Scientist: How does a nanobody grip a helical surface where oily side chains lie among glutamines and charged residues? Our target is a mitochondrial import inner membrane translocase subunit from Hypocreales.

The target sequence is: MDMLTASEQRTLEQRMQKRQVKEFMGAFGGLVEHCFNSCVDDFTSKALSSRENGCINRCVLKWMATQQRVSERFQEHNAQITQQMQK

The starting nanobody is: QVQLQESGGGLVQAGGSLRLSCAASGSSISDYIMGWYRQAPGKQRELVAVIVVDIALYADSVKGRFTISRDNAKNTVYLQMDSLRPEDTAVYYCNALPMANLFYSYWGQGTQVTVSS

Folding the sequences together gives this model.
């Protein structure tokens, strides 16, 4: 196993973070497409109605709120594990 | 890891305006989904606004009155609150959710906003 220099490790970490952000942006684009398909029924119109725009906005916000709830449950679990490990 | 500190809360009359700031340190906000939540006494915390890169989304209750923005150079997120109503009274919290790890969100300590009639 090769030892990485401090500079090489920083470069690898930056590449991993950039890749993970890119993957998130792809998934976020998919979310927006899902919400569009769920909220828009009239594909012959050039412009979205105010109702359709509101529906898409609420759809994306619901996902964000759900993701925050998932994050909170995960952090509660980790806090319990950390307490046990500090004993 | 990012640390968040809110400021700009206070007492304001209905119809007035406040601007909240969330100063971040330890990491760049450009790698996070930044948001504002609020919690009124006896109620569940609710999402107010979120910004993903340069896309801002708002809860229906604040749309058209509140504006979320960010300044990456100052590593700060803002919530401009106009046309304030008594029902906007709450503790407002800044939230950062890393795009690279959606399981670890970070919260500030909150800033009180009180809107008198």
């Amino acid at each position: 196993m090769d030892m990485l220099t401090a500079s090489e490790q920083r470069t690898l970490e930056q590449r991993m973070q950039k890749r993970q952000v890119k993957e998130f942006m792809g998934a976020f684009g998919g979310l927006v497409e899902h919400c569009f398909n769920s909220c828009v029924d009239d594909f012959t119109s050039k412009a979205l109605s105010s109702r359709e725009n509101g529906c898409i906005n609420r759809c994306v916000l619901k996902w964000m709120a759900t993701q925050q709830r998932v994050s909170e449950r995960f952090q509660e679990h980790n806090a319990q594990i950390t307490q046990q490990m500090q004993k | 890891q990012v640390q968040l500190q809110e400021s700009g809360g206070g007492l304001v009359q209905a119809g007035g305006s406040l601007r909240l700031s969330c100063a971040a340190s330890g990491s760049s906000i450009s790698d996070y989904i930044m948001g504002w939540y609020r919690q009124a006494p006896g109620k569940q915390r609710e999402l107010v606004a979120v910004i993903v890169v340069d896309i801002a989304l708002y809860a229906d209750s604040v749309k058209g009155r509140f504006t979320i923005s960010r300044d990456n150079a100052k590593n700060t997120v803002y919530l401009q609150m106009d046309s304030l109503r008594p029902e906007d009274t709450a503790v407002y919290y800044c939230n950062a959710l890393p795009m690279a790890n959606l399981f670890y969100s970070y919260w500030g300590q909150g800033t009180q906003v009180t809107v008198s009639s």

Colleague: It has to cover nonpolar surface while leaving polar groups with partners. All structures and outcomes here are computed, not measured. Numbering is sequential along each chain, without an antibody scheme.

Scientist: Is the effect of Leu57Phe, in the binder's CDR2 loop, on predicted affinity positive, negative, or null?

Colleague: Positive. Leucine rests against target Val60 and Leu61; the ring keeps both and reaches Phe28 and Asn57, probably burying more surface. This design becomes the incumbent, the best so far and the basis for further substitutions.

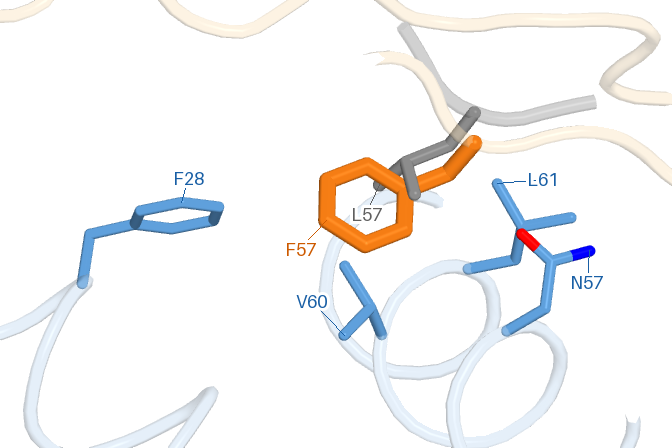
Leu57Phe, old side chain gray and new orange, with target Phe28, Asn57, Val60 and Leu61 in blue. Only one of the repeated predictions is pictured each time, with dashes for its possible hydrogen bonds; the text counts only contacts that most of the models share.

Scientist: True or false: Phe103Leu in CDR3 would favor binding.

Colleague: False; predicted binding is about the same, so the incumbent stays. Leucine loses target Val70 but retains the Phe74 contact and the backbone hydrogen bond to Ser71, suggesting the ring is dispensable.

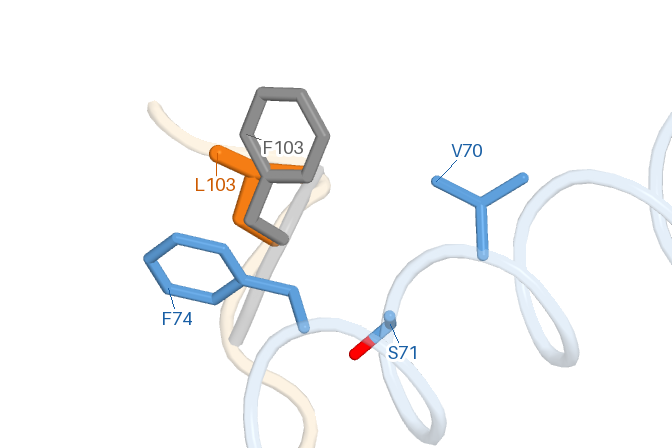
Phe103Leu with target Val70, Ser71 and Phe74.

Scientist: What is the expected outcome of Val50Phe in CDR2?

Colleague: Likely improved binding, and a new incumbent. Valine touches only target Met64, whereas phenylalanine spans Val60, Leu61 and Met64. Covering this nonpolar patch apparently outweighs binder Phe57 losing target Asn57 and Leu61.

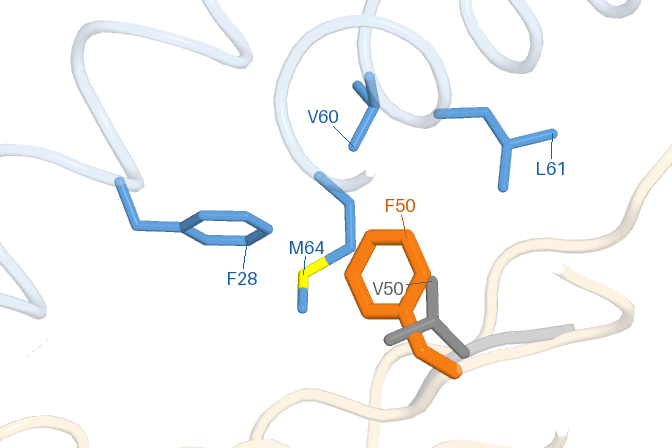
Val50Phe with target Phe28, Val60, Leu61 and Met64.

Scientist: Estimate whether Asp31Leu+Asn95Ser+Phe103Leu improves, impairs, or maintains binding.

Colleague: It likely improves it, and all three carry forward. In CDR1, Leu31 trades a hydrogen bond to target Gln17 for packing against it. In CDR3, Ser95 has no stable contact, Leu103 again loses target Val70, and Leu102 gains target Trp63 and Gln67. No single substitution can take the credit.

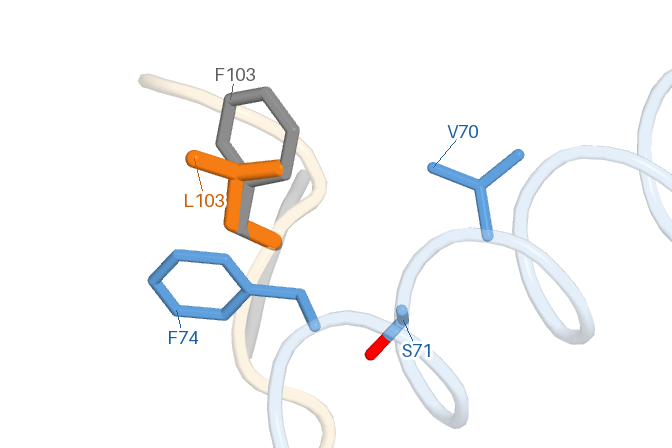
Phe103Leu with target Val70, Ser71 and Phe74.

Scientist: Is the predicted effect of Leu102Tyr positive, negative, or null?

Colleague: Negative. This CDR3 leucine nestles against target Phe24, Trp63 and Gln67, while tyrosine finds no lasting contact. The larger, more polar ring probably fits poorly, and leucine stays.

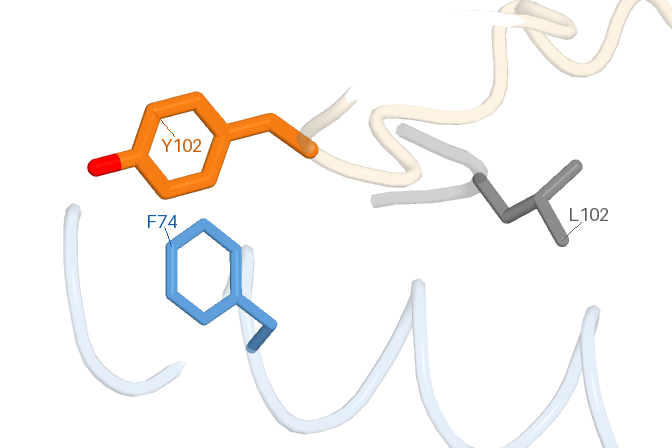
Leu102Tyr, with the old binder laid onto the new pose, and target Phe74.

Scientist: True or false: Phe50Val+Ser105Thr would favor binding.

Colleague: False; the pair is predicted to disfavor it. Val50 keeps target Met64 but abandons Phe28, Val60 and Leu61. Thr105, in CDR3, preserves most of serine's hydrogen bonds. Undoing the earlier gain at binder position 50 is the likelier cause.

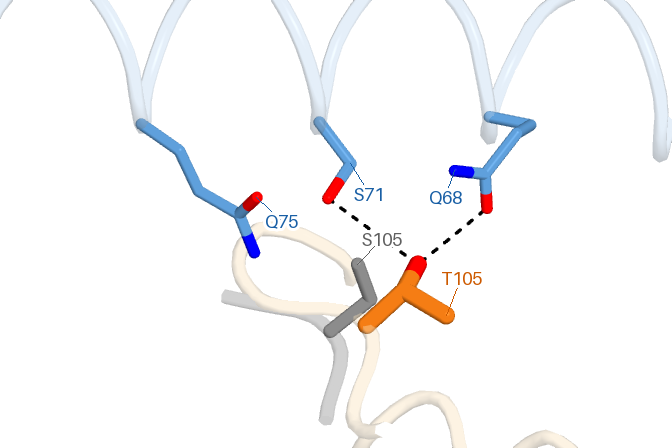
Ser105Thr with target Gln68, Ser71 and Gln75.

Scientist: What is the expected outcome of Phe50Tyr?

Colleague: Likely greatly impaired binding. The ring still meets target Val60, Leu61 and Met64 but loses Phe28, and its hydroxyl bonds to the Val60 backbone. That bond may not repay the cost of stripping water from a hydroxyl in such oily surroundings.

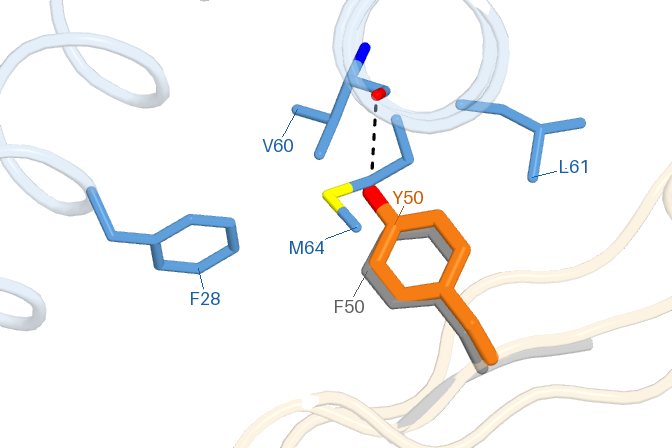
Phe50Tyr with target Phe28, Val60, Leu61 and Met64.

Scientist: Estimate how Leu31Gln+Phe57Leu+Ala100Asp affects binding.

Colleague: It likely impairs it severely. Gln31 still touches target Gln17, and Asp100 in CDR3 still touches target Gln20, but Leu57 loses target Phe28. Binder Leu102 also loses target Phe24. Reduced packing and the new charge could both contribute.

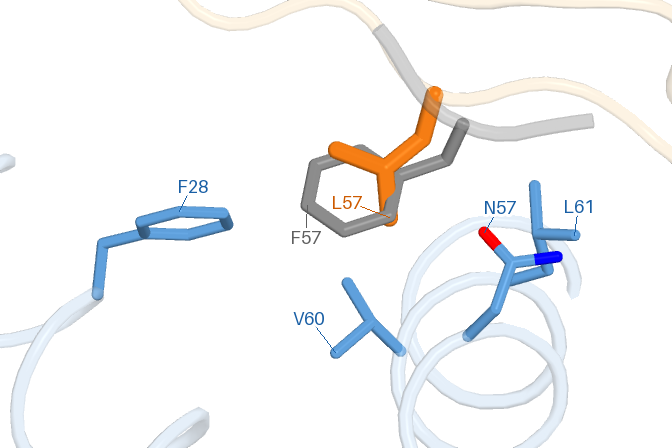
Phe57Leu with target Phe28, Asn57, Val60 and Leu61.

Scientist: Is the effect of Ser105Val on modelled affinity positive, negative, or null?

Colleague: Essentially null, so serine stays. Its side-chain hydrogen bonds to target Gln68, Ser71 and Gln75 disappear, but valine leans on Ser71 and keeps the backbone bonds to Ser71 and Gln75. Those may matter more than the hydroxyl.

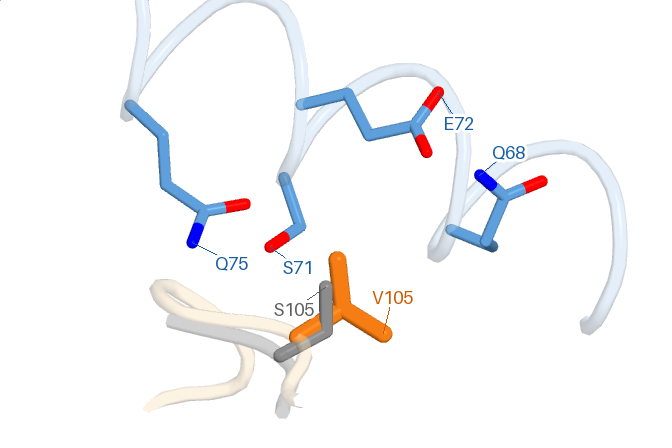
Ser105Val with target Gln68, Ser71, Glu72 and Gln75.

Scientist: True or false: Phe50Leu would favor binding.

Colleague: False; predicted binding weakens. Leucine holds target Leu61 and Met64 but misses Phe28 and Val60. Being nonpolar seems insufficient without the ring's reach.

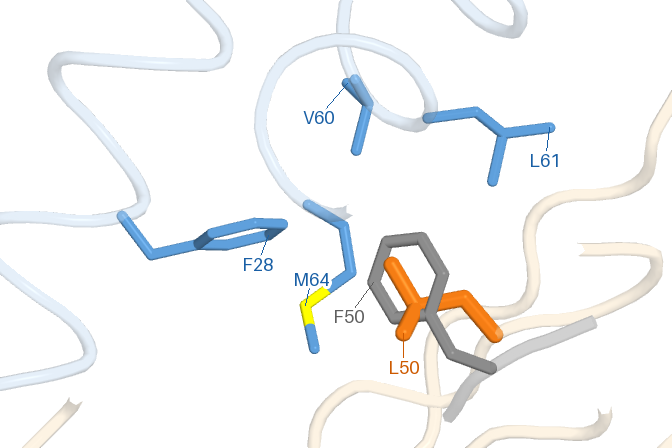
Phe50Leu with target Phe28, Val60, Leu61 and Met64.

Scientist: What is expected from Leu31Phe+Phe50Met+Phe57Ile?

Colleague: Likely much weaker binding than the incumbent's. Phe31 adds target Val21, but neither Met50 nor Ile57 reaches target Phe28. Losing both CDR2 rings is a plausible cause, though this design cannot separate the three effects.

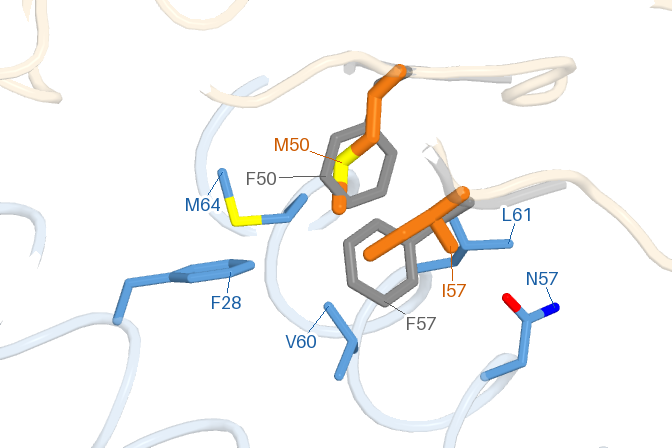
Phe50Met+Phe57Ile with target Phe28, Asn57, Val60, Leu61 and Met64.

Scientist: Would you estimate that Tyr104Phe in CDR3 improves, impairs, or maintains binding?

Colleague: It likely maintains it. The ring keeps target Gln75 and adds Phe74, so the hydroxyl looks unnecessary. Without a clear gain, tyrosine stays.

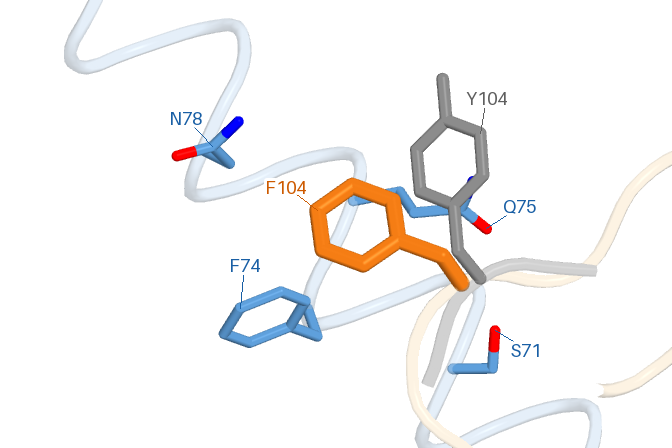
Tyr104Phe with target Ser71, Phe74, Gln75 and Asn78.

Scientist: Is the predicted effect of Leu97Val+Leu103Ala, both in CDR3, positive, negative, or null?

Colleague: Negative. Val97 settles against target Met64, which leucine only grazes, and Ala103 retains target Ser71 and Phe74. However, binder Ile33 loses target Trp63, and binder Leu102 loses target Gln67. The smaller side chains may loosen the surrounding packing.

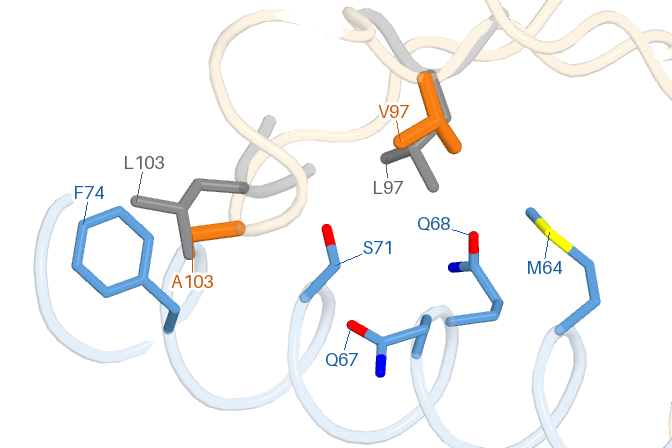
Leu97Val+Leu103Ala with target Met64, Gln67, Gln68, Ser71 and Phe74.

Scientist: True or false: Ala100Pro+Leu103Phe would favor binding.

Colleague: False; it is expected to disfavor it. Pro100 keeps target Gln20, and Phe103 keeps target Ser71 and Phe74, so contacts don't explain the loss. Since the earlier lone exchange at 103 is neutral, proline may be constraining the loop unfavorably.

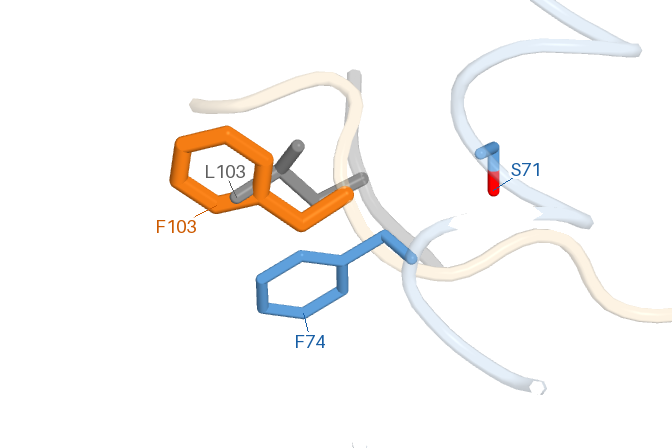
Leu103Phe with target Ser71 and Phe74.

Scientist: What is the expected outcome of Leu97Asn?

Colleague: Likely comparable to the incumbent, which stands. Glancing contacts with target Met64, Gln67 and Ser71 give way to a hydrogen bond with Gln68, which may merely replace one with water.

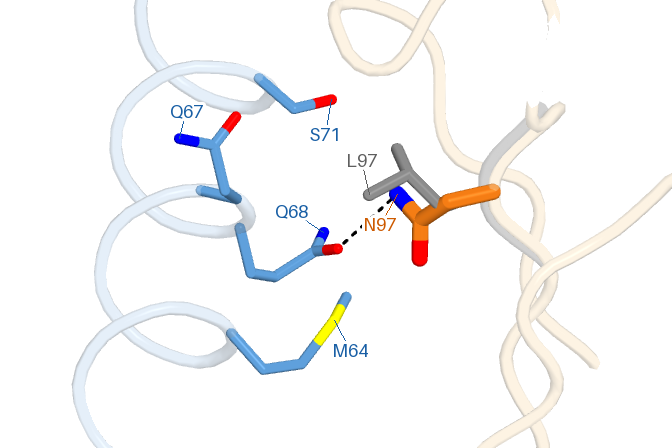
Leu97Asn with target Met64, Gln67, Gln68 and Ser71.

Scientist: Estimate what Tyr104Asp+Ser105Asn does to binding.

Colleague: It likely impairs it. Asp104 only brushes target Gln75, where tyrosine packs. Asn105 keeps the backbone bonds, but its side chain bonds only to target Gln68. Given that position 105 tolerates valine, I suspect the lost ring or added charge.

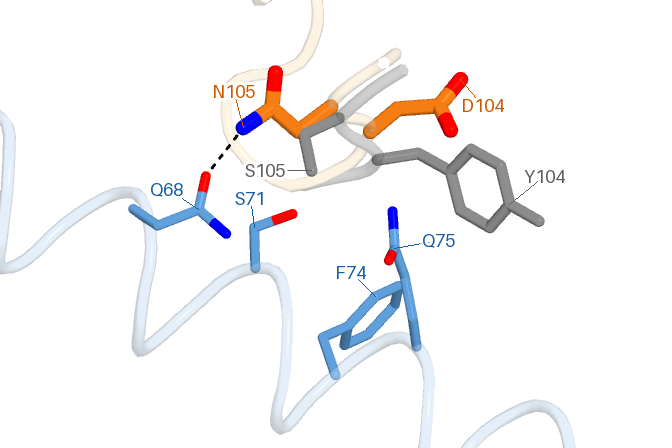
Tyr104Asp+Ser105Asn with target Gln68, Ser71, Phe74 and Gln75.

Scientist: Is the effect of Val53Gly+Pro98Leu on predicted affinity positive, negative, or null?

Colleague: Positive, and both are kept. Gly53 in CDR2 gives up target Met25, and CDR3 position 98 has no stable contact before or after. Neighboring Leu97 now sits against target Met64 and Gln67. Greater backbone freedom may let the loops settle, but the substituted residues' own contacts don't explain the gain.

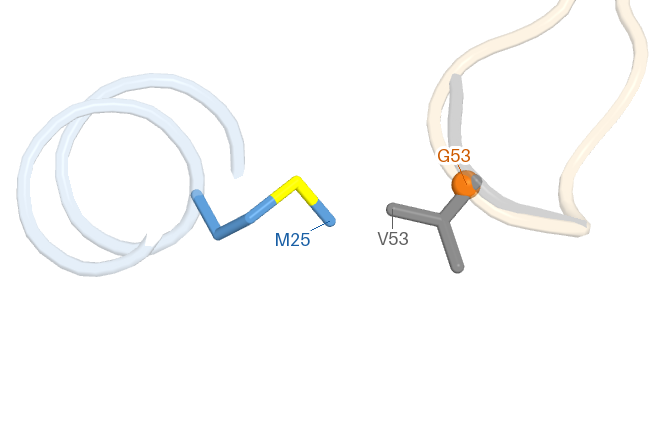
Val53Gly with target Met25.

Scientist: Which design is best overall?

Colleague: That one, carrying Asp31Leu+Val50Phe+Val53Gly+Leu57Phe+Asn95Ser+Pro98Leu+Phe103Leu. Its predicted binding is far better than the starting nanobody's, and its interface is modelled with confidence.

Its sequence is: QVQLQESGGGLVQAGGSLRLSCAASGSSISLYIMGWYRQAPGKQRELVAFIVGDIAFYADSVKGRFTISRDNAKNTVYLQMDSLRPEDTAVYYCSALLMANLLYSYWGQGTQVTVSS

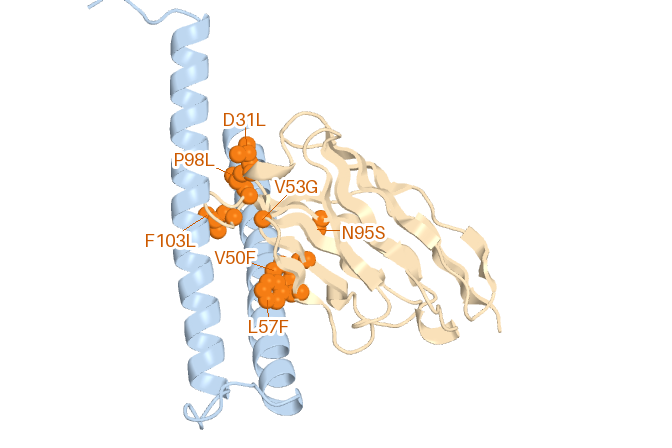
The final complex, target pale blue and binder pale orange, with side chains that differ from the start as orange spheres.

Scientist: So what does this target want from a binder?

Colleague: The predictions favor phenylalanines at binder positions 50 and 57, together covering target Phe28, Val60, Leu61 and Met64, and leucine at binder position 102 against target Phe24 and Trp63. Around that core, the backbone at binder positions 103 and 105 bonds to target Ser71 and Gln75, while framework Arg45 and Asp60 form salt bridges with target Glu72 and Arg58, respectively.

On the binder, they tolerate leucine or phenylalanine at 103, tyrosine or phenylalanine at 104, serine or valine at 105, and leucine or asparagine at 97. They favor Gly53 with Leu98, known only as a pair. They disfavor smaller side chains at 50 and tyrosine at 50 or 102. Less certainly, because these come only in combinations, they argue against aspartate at 100 or 104 and proline at 100.